Q: What is the target, and where is the site?

A: It is an acetyltransferase from Paenibacillus, possibly just one domain of it. The site spans several strands and neighbouring loops, mixing aromatic, aliphatic and charged side chains. Every structure and outcome here is computed, not measured.

Q: The target's sequence is MEGISPEFQQRFSTFGPGSLIVLKTDINCPEKVAIGRNVLIQENSWFTVVHPGKEEPPAISIGDGCSCSRNLIITAANSVTLEDNVIVGPDVYIADTNHQYRQIGIPIRDQWITTASHQVRIGAGSELGAHCVVVGNVTIGKGCRVTPNSVVTRDLPDYCIAAGNPARVVNVYDPEAGVWQLPGEG

The starting binder, a nanobody, is QVQLVESGGGLVQPGGSLRLSCAASGFTSSFFAAGWYRQAPGKQRELVARFIAGEDIDYADSVKGRFTISGDNAKNTVYLQMNSLKPEDTAVYYCNAIIPSEERPGALRDYWGQGTQVTVSS

Backbone model:
Amino acid sequence: MEGISPEFQQRFSTFGPGSLIVLKTDINCPEKVAIGRNVLIQENSWFTVVHPGKEEPPAISIGDGCSCSRNLIITAANSVTLEDNVIVGPDVYIADTNHQYRQIGIPIRDQWITTASHQVRIGAGSELGAHCVVVGNVTIGKGCRVTPNSVVTRDLPDYCIAAGNPARVVNVYDPEAGVWQLPGEG
Amino acid sequence: QVQLVESGGGLVQPGGSLRLSCAASGFTSSFFAAGWYRQAPGKQRELVARFIAGEDIDYADSVKGRFTISGDNAKNTVYLQMNSLKPEDTAVYYCNAIIPSEERPGALRDYWGQGTQVTVSS
């Protein structure tokens, strides 16, 4: 596997030791991308910073020990963060923005994107299954498993399993009881 | 081939006005996002104005109240109306647009114009 060159790595806001981004990749603004230590990003990644420039803070942050499979797409208008030790399956799409849709009589393509204060954060140790979509203003808690082909548009609590389109919590850890429970059982 | 062409720059006296246009061509989709940046000699490129969802538009503090960004997505054109111009506004102004990639479905790619010079002479 051939990774991005040391010269290209130097353009990143941070590119931690032991990390590898496998070619081919398309990253329009590495200056706003921070990559932690021991990160693996498989081939055909495509990272787009919607408002490019050289100013901080990073728009895309990938924490230490993250492992992302092939064909990952990240679009960041404000902030997309994968915390430490997140696993991302193949063909995952993550974006903190979408076109507006609420103006009646205006085609959606002619409505501007939603960029105001939206963020995507994926908590430490979580896993996104193959073909997952995370879009909008979403915090996925730590230690979550999002099953393949799920579409996450709302926050998920820590230590849950979520599935579906739109994704819903199908199991959640109750720290007071020390057990996993079905949602809504109290 | 995608091309962004800025126009409307020039020489103006302090207090004057200019209207910049950025026309995009060479693609079959519309803008996903757009903004204006500027770079003065010896300085880093900085944001001037960009579209943010809803009615909020992000302006640099130094241009608030004087500059207005607008756009026509159906025509793939972005405008920057610059009023009450000051010598410190002297810079090359660049249009930036985010457009769906023809190479990768679902992905976006950014494009930059070559810039238009704005000079405000005291």

How do they meet?

A: The binder's CDR3 lies around target Trp46, while CDR1 and CDR2 mainly face the loop containing target Trp112 and Ile113. Numbering is sequential along each chain, not by an antibody scheme. All mutations are in the binder.

Q: What does p.Ala107Tyr + p.Arg109Lys do?

A: Both CDR3 residues touch target Trp46, and the arginine forms a salt bridge with target Asp26. Predicted affinity decreases sharply, and no reliable pose emerges. Tyrosine may crowd the site, or lysine may replace arginine's broad, flat tip poorly.

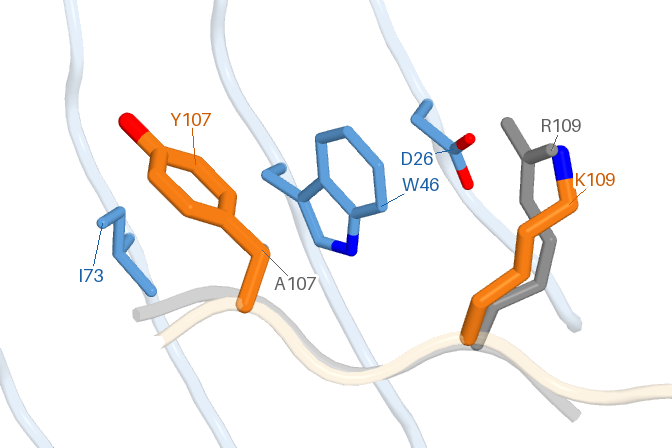
The p.Ala107Tyr + p.Arg109Lys variant near target Asp26, Trp46 and Ile73, with old side chains gray, new ones orange and target residues blue. Each close-up shows one of several predicted models, with close polar atoms joined by dashes; a bond that most other predictions lack is treated as absent in the text.

Q: And p.Ser30Phe + p.Ser101Ala?

A: Ser30 in CDR1 hydrogen-bonds to the backbone of target Arg109, and Ser101 in CDR3 touches target Trp46. Predicted affinity holds steady. Phe30 lies against target His99 and Arg109, perhaps offsetting the lost bond, and Ala101 still meets the tryptophan. Neither mutation is kept.

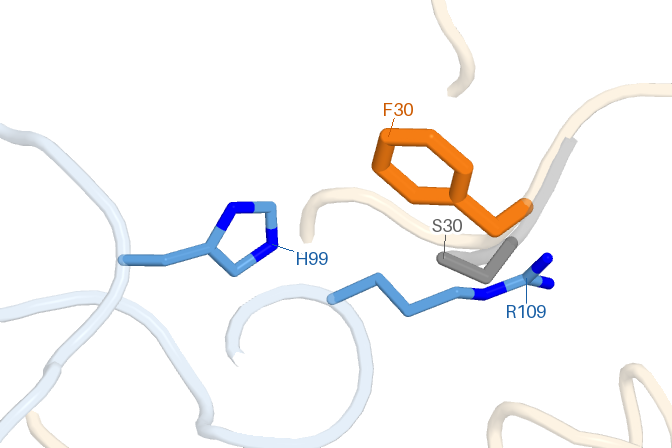
The p.Ser30Phe mutation beside target His99 and Arg109.

Q: What about p.Arg50Ser + p.Ala53Ser in CDR2?

A: Arg50 rests against target His51. Ala53 touches target Gln100, Ile113 and Thr114, with a backbone hydrogen bond to Ile113. There is little change in predicted affinity, so the starting design stays. Ser50 only grazes His51, while Ser53 meets target Trp112 and bonds to the Ile113 backbone. New hydrogen bonds from binder Thr28 and Asp56 may compensate for lost packing.

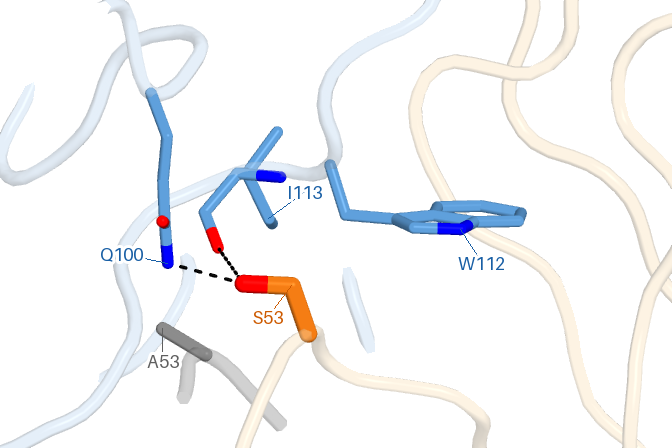
The p.Ala53Ser mutation near target Gln100, Trp112 and Ile113, with the old binder laid onto the new pose.

Q: How does p.Ala33Ser + p.Ile98Phe fare?

A: Ala33 in CDR1 touches target Ile113, and Ile98 in CDR3 touches target Val50. Predicted affinity is about the same, and the pair is set aside. Ser33 hydrogen-bonds to target His51, and Phe98 spreads across target Thr48 to His51. However, binder Tyr37 and Trp112 stop packing against target Pro52, which may cancel the gains.

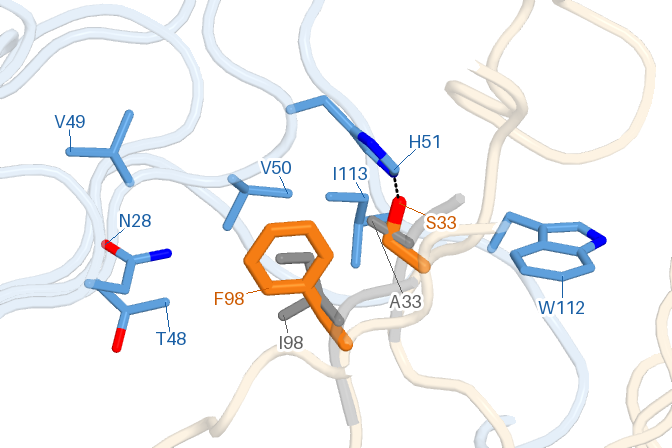
The p.Ala33Ser + p.Ile98Phe variant with target Thr48 to His51, Trp112 and Ile113.

Q: What happens with p.Ser29Asp + p.Gly106Leu?

A: Ser29 in CDR1 brushes target Arg109, and Gly106 in CDR3 brushes target Ile73 and Tyr93. A large decrease in predicted affinity follows, without a dependable pose. Leucine may not fit where glycine sits, though the aspartate could also contribute.

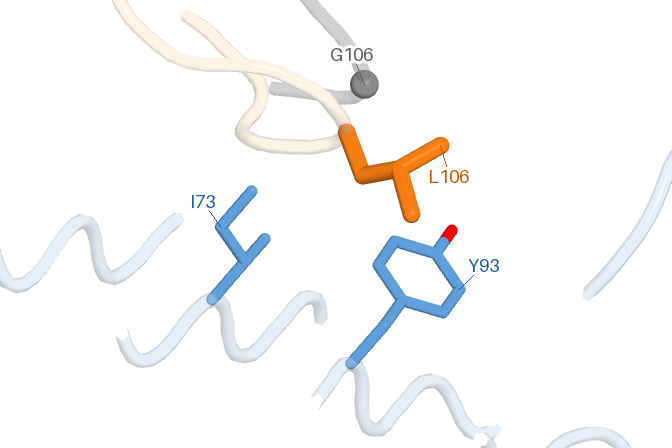
The p.Gly106Leu mutation near target Ile73 and Tyr93, with the variant laid onto the earlier pose.

Q: And p.Asn96Met?

A: Asn96, at the base of CDR3, touches target Pro52. Predicted affinity increases, making this variant the current lead. Methionine keeps that contact, and its nonpolar chain probably suits the proline ring better than an amide does. Elsewhere, binder Ser30 gains a hydrogen bond to target Asp110, and the backbone bond to target Ile113 shifts from binder Ala53 to Phe32.

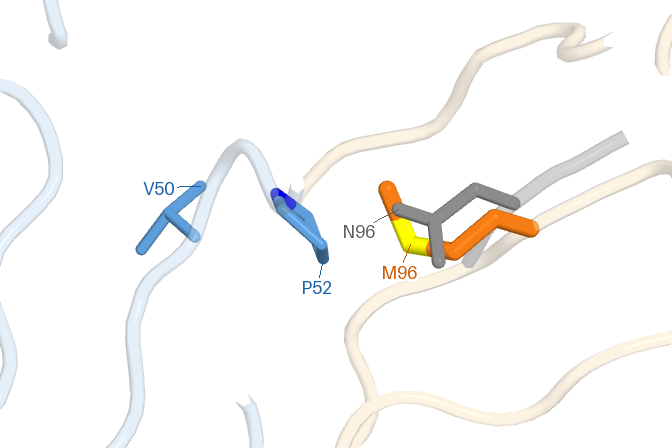
The p.Asn96Met mutation beside target Val50 and Pro52.

Q: What does p.Phe32Trp + p.Phe51Leu do?

A: Phe32 in CDR1 lies against target His99 and Ile113, and Phe51 in CDR2 against target Trp112. Predicted affinity increases over the current lead, so both mutations join Met96. The new residues keep the same partners, and binder Ala53 regains its backbone bond to Ile113, although Met96 loses touch with target Pro52. A larger ring beside a smaller aliphatic side chain may fit this loop better, but neither can be credited alone.

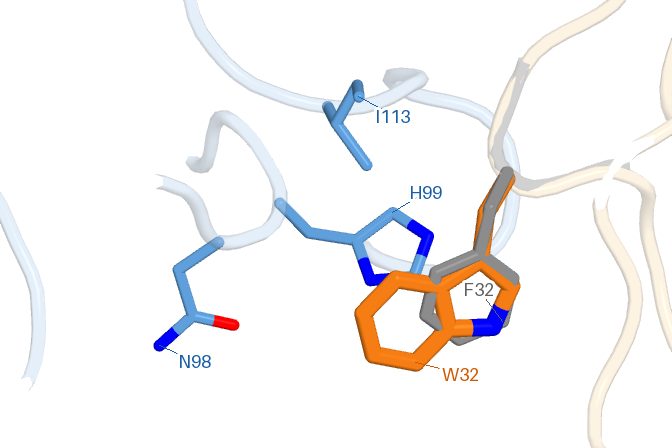
The p.Phe32Trp mutation with target Asn98, His99 and Ile113.

Q: What about p.Ile98Pro?

A: Ile98 sits against target Val50. Predicted affinity decreases steeply, and the binder cannot be placed with confidence. Proline removes a backbone NH and restricts the chain, which probably distorts the start of CDR3.

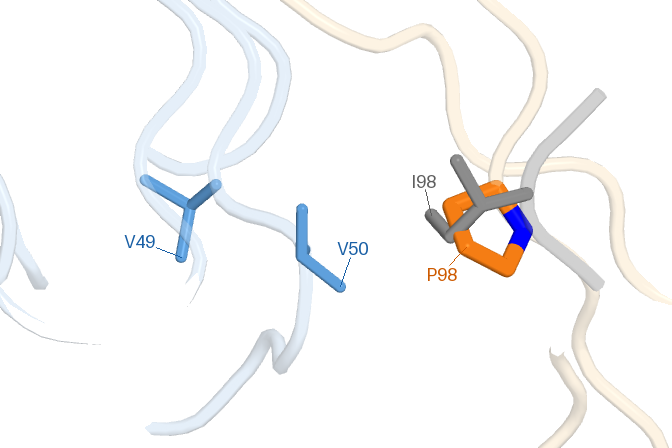
The p.Ile98Pro mutation near target Val49 and Val50, with the variant laid onto the earlier pose.

Q: And p.Ser30Arg?

A: Ser30 hydrogen-bonds to target Arg109 and Asp110. The mutation leaves predicted affinity essentially unchanged and is not kept. Arg30 forms a salt bridge with Asp110 but also lies against the positive Arg109, so attraction and repulsion may balance.

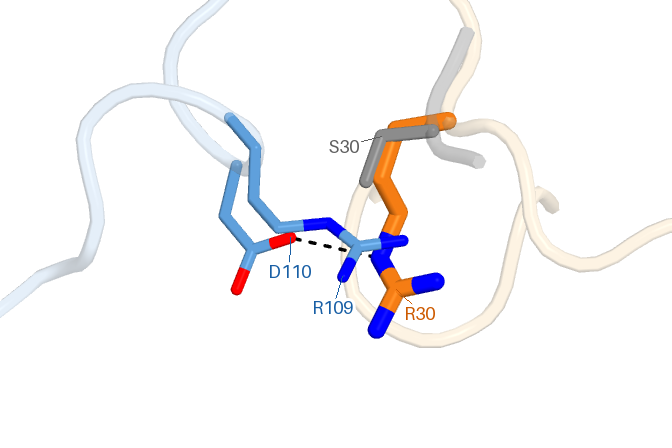
The p.Ser30Arg mutation beside target Arg109 and Asp110.

Q: How about p.Ser30Ala + p.Ser101Gly?

A: Ser30 makes those same bonds, and Ser101 touches target Trp46. Here predicted affinity decreases greatly. Ala30 only skims target Arg109, Gly101 has no stable contact, and binder Trp32 loses its backbone bond to target Ile113. Unlike the earlier replacements at these positions, both give up contacts with little in return, which may explain the difference.

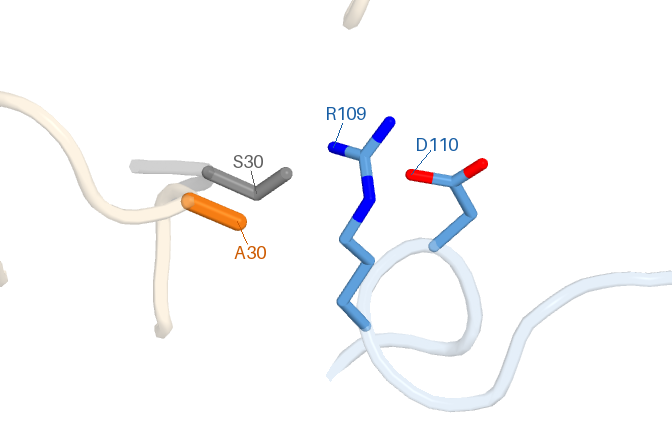
The p.Ser30Ala mutation beside target Arg109 and Asp110.

Q: What comes of p.Gly54Asn?

A: Gly54 in CDR2 has no lasting contact with the target. Predicted affinity hardly moves, and the current lead stands. Asn54 just reaches target Gln103, while binder Ala53 loses contact with target Trp112 and its backbone bond to Ile113. Position 54 seems peripheral.

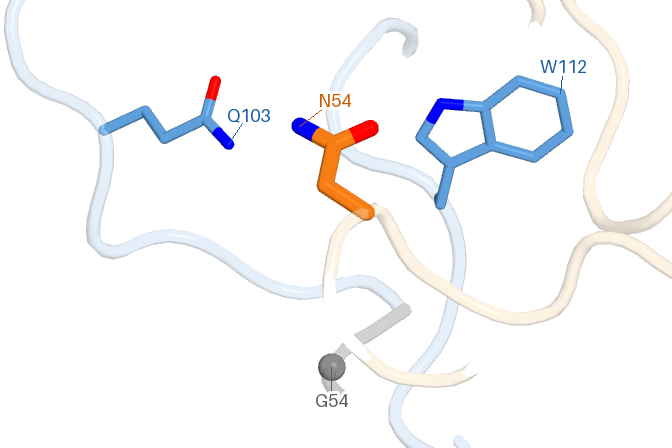
The p.Gly54Asn mutation near target Gln103 and Trp112, with the old binder laid onto the new pose.

Q: And p.Gly106Leu by itself?

A: Gly106 lightly touches target Ile73 and Tyr93. The decrease in predicted affinity is large, with no trustworthy pose, so leucine is enough to do this without Asp29. There may be no room for its side chain, or the loop may need a backbone shape that glycine adopts easily.

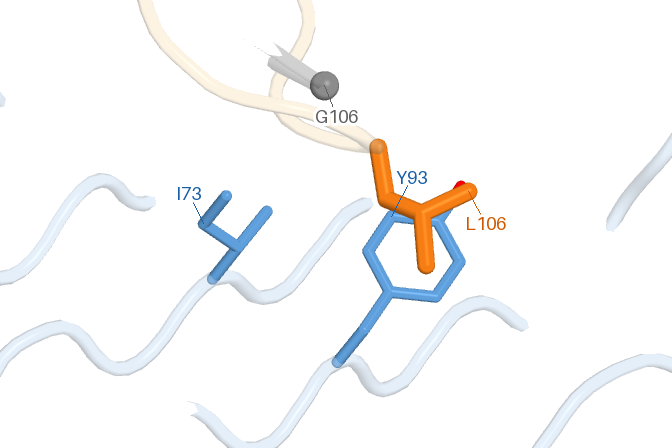
The p.Gly106Leu mutation by target Ile73 and Tyr93, with the variant laid onto the earlier pose.

Q: What does p.Arg50Tyr + p.Arg104His do?

A: Arg50 touches and hydrogen-bonds to target His51. Arg104 in CDR3 bonds to the backbones of target Asn44 and Asn71 and lies against Trp46 and Ile73. Predicted affinity decreases heavily. Tyr50 covers target Val50 to Pro52, but His104, while still meeting Trp46 and Ile73, loses both backbone bonds, probably for lack of reach. Several CDR1 contacts also go, and either mutation could contribute.

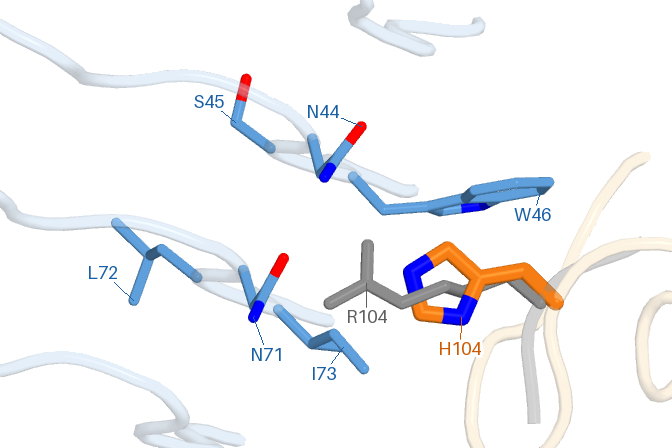
The p.Arg104His mutation among target Asn44 to Trp46 and Asn71 to Ile73.

Q: And p.Arg104Gly + p.Arg109Asn?

A: Both binder arginines touch target Trp46, with Arg104 making its backbone bonds and Arg109 pairing with target Asp26. This variant shows a severe decrease in predicted affinity and no credible pose. Neither replacement offers arginine's length or charge, so CDR3 probably loses its anchoring.

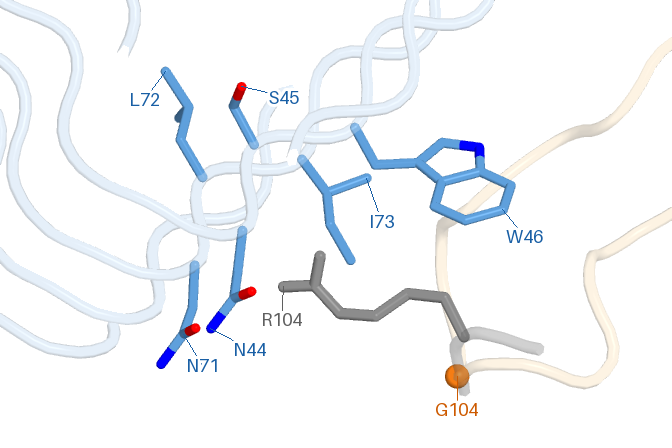
The p.Arg104Gly mutation near target Asn44, Trp46, Asn71 and Ile73, with the variant laid onto the earlier pose.

Q: What about p.Ala33Ser + p.Ala53Ser?

A: Ala33 touches target Ile113. Ala53 touches target Gln100 and Trp112 and shares a backbone bond with Ile113. Predicted affinity increases, and this variant becomes the current lead. Both serines contact the target only faintly, so the benefit may be indirect: binder Trp32 reaches target Asn98, Arg50 forms a salt bridge with target Glu55, and Met96 returns to target Pro52. Each serine appeared earlier in a neutral pair, so their value may depend on context.

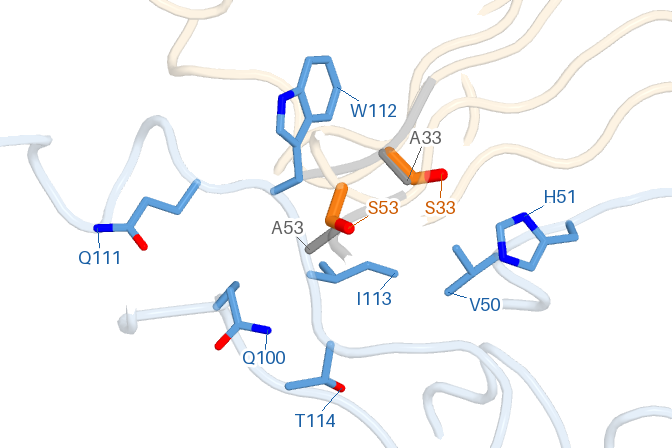
The p.Ala33Ser + p.Ala53Ser variant with target Val50, His51, Gln100, Trp112 and Ile113.

Q: How does p.Ile98Val + p.Arg104Thr fare?

A: Ile98 touches target Val50, while Arg104 spans target Asn44, Trp46, Asn71 and Ile73. Predicted affinity decreases by a wide margin. Val98 keeps its partner, but Thr104 retains only Trp46, and binder Ser30 loses its hydrogen bonds. Losing the arginine is the likelier cause, though it is not isolated.

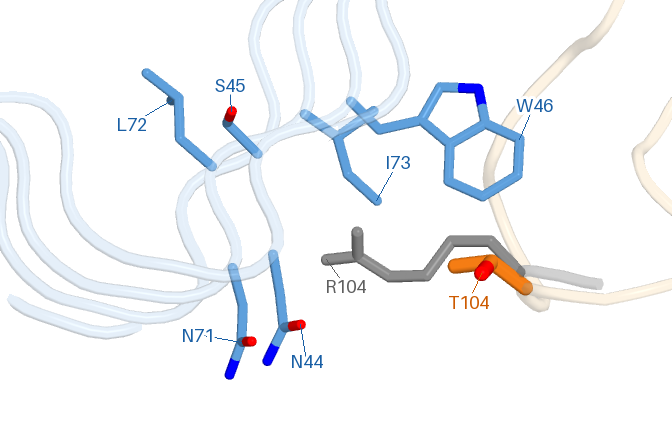
The p.Arg104Thr mutation among target Asn44 to Trp46 and Asn71 to Ile73.

Q: And p.Gly106Val + p.Arg109His?

A: Gly106 skims target Ile73 and Tyr93, and binder Arg109 contacts target Asp26 and Trp46. The result is a large decrease in predicted affinity. Val106 adds no real contact, and His109 stays against Trp46 without the salt bridge. Both the lost charge and strain in the loop are plausible causes.

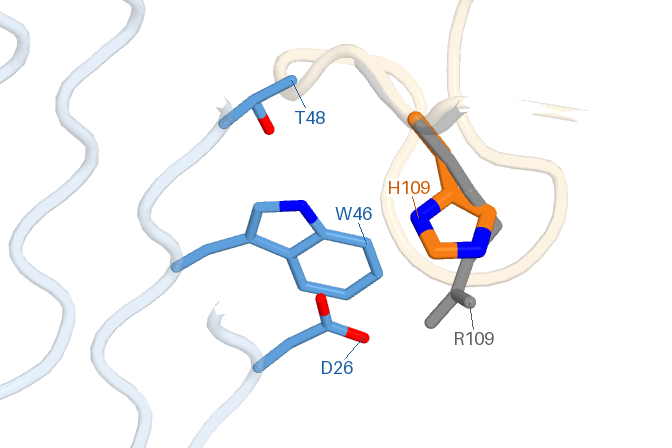
The p.Arg109His mutation with target Asp26, Trp46 and Thr48.

Q: What does p.Ile98Leu do?

A: Ile98 rests against target Val50. Predicted affinity decreases, though less drastically than with proline. Leu98 touches the same valine, so the contacts do not explain the difference.

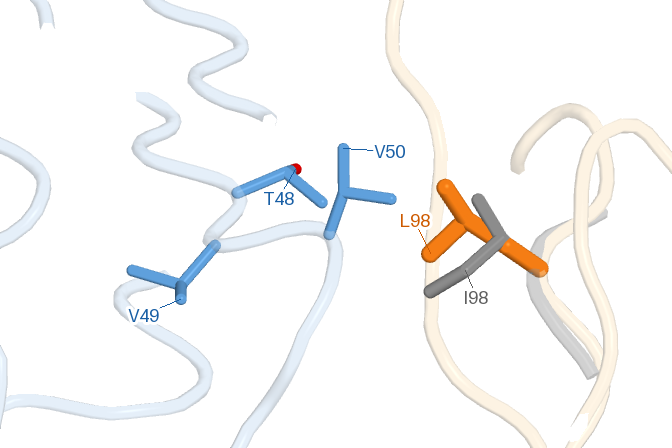
The p.Ile98Leu mutation beside target Thr48, Val49 and Val50.

Q: Which design is best overall?

A: It is the one carrying p.Phe32Trp + p.Ala33Ser + p.Phe51Leu + p.Ala53Ser + p.Asn96Met. Its predicted affinity is far above the starting design's, and its interface is modelled with confidence. Its sequence is QVQLVESGGGLVQPGGSLRLSCAASGFTSSFWSAGWYRQAPGKQRELVARLISGEDIDYADSVKGRFTISGDNAKNTVYLQMNSLKPEDTAVYYCMAIIPSEERPGALRDYWGQGTQVTVSS

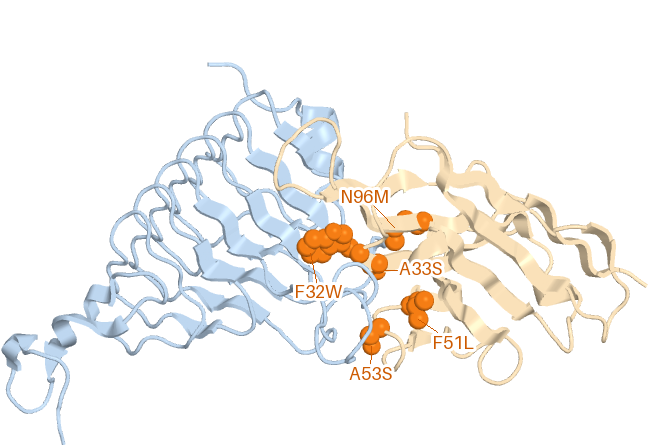
The final complex, with the target pale blue, the binder pale orange and side chains that differ from the start as orange spheres.

Q: What does this target want from a binder?

A: The predictions favor a CDR3 that surrounds target Trp46, with binder Arg104 reaching the backbones of target Asn44 and Asn71, and binder Arg109 pairing with target Asp26. Every variant replacing either arginine has much lower predicted affinity, although each also carries another mutation. Glycine is favored at binder position 106, isoleucine at 98 against target Val50, and methionine at 96 against target Pro52.

Around target Trp112 and Ile113, the predictions favor binder Trp32 together with Leu51, and serines together at 33 and 53. Binder positions 30, 50 and 54 tolerate some change.

They argue against leucine at binder position 106, proline or leucine at 98, shortening the CDR3 arginines, and stripping the contacts from 30 and 101 at once.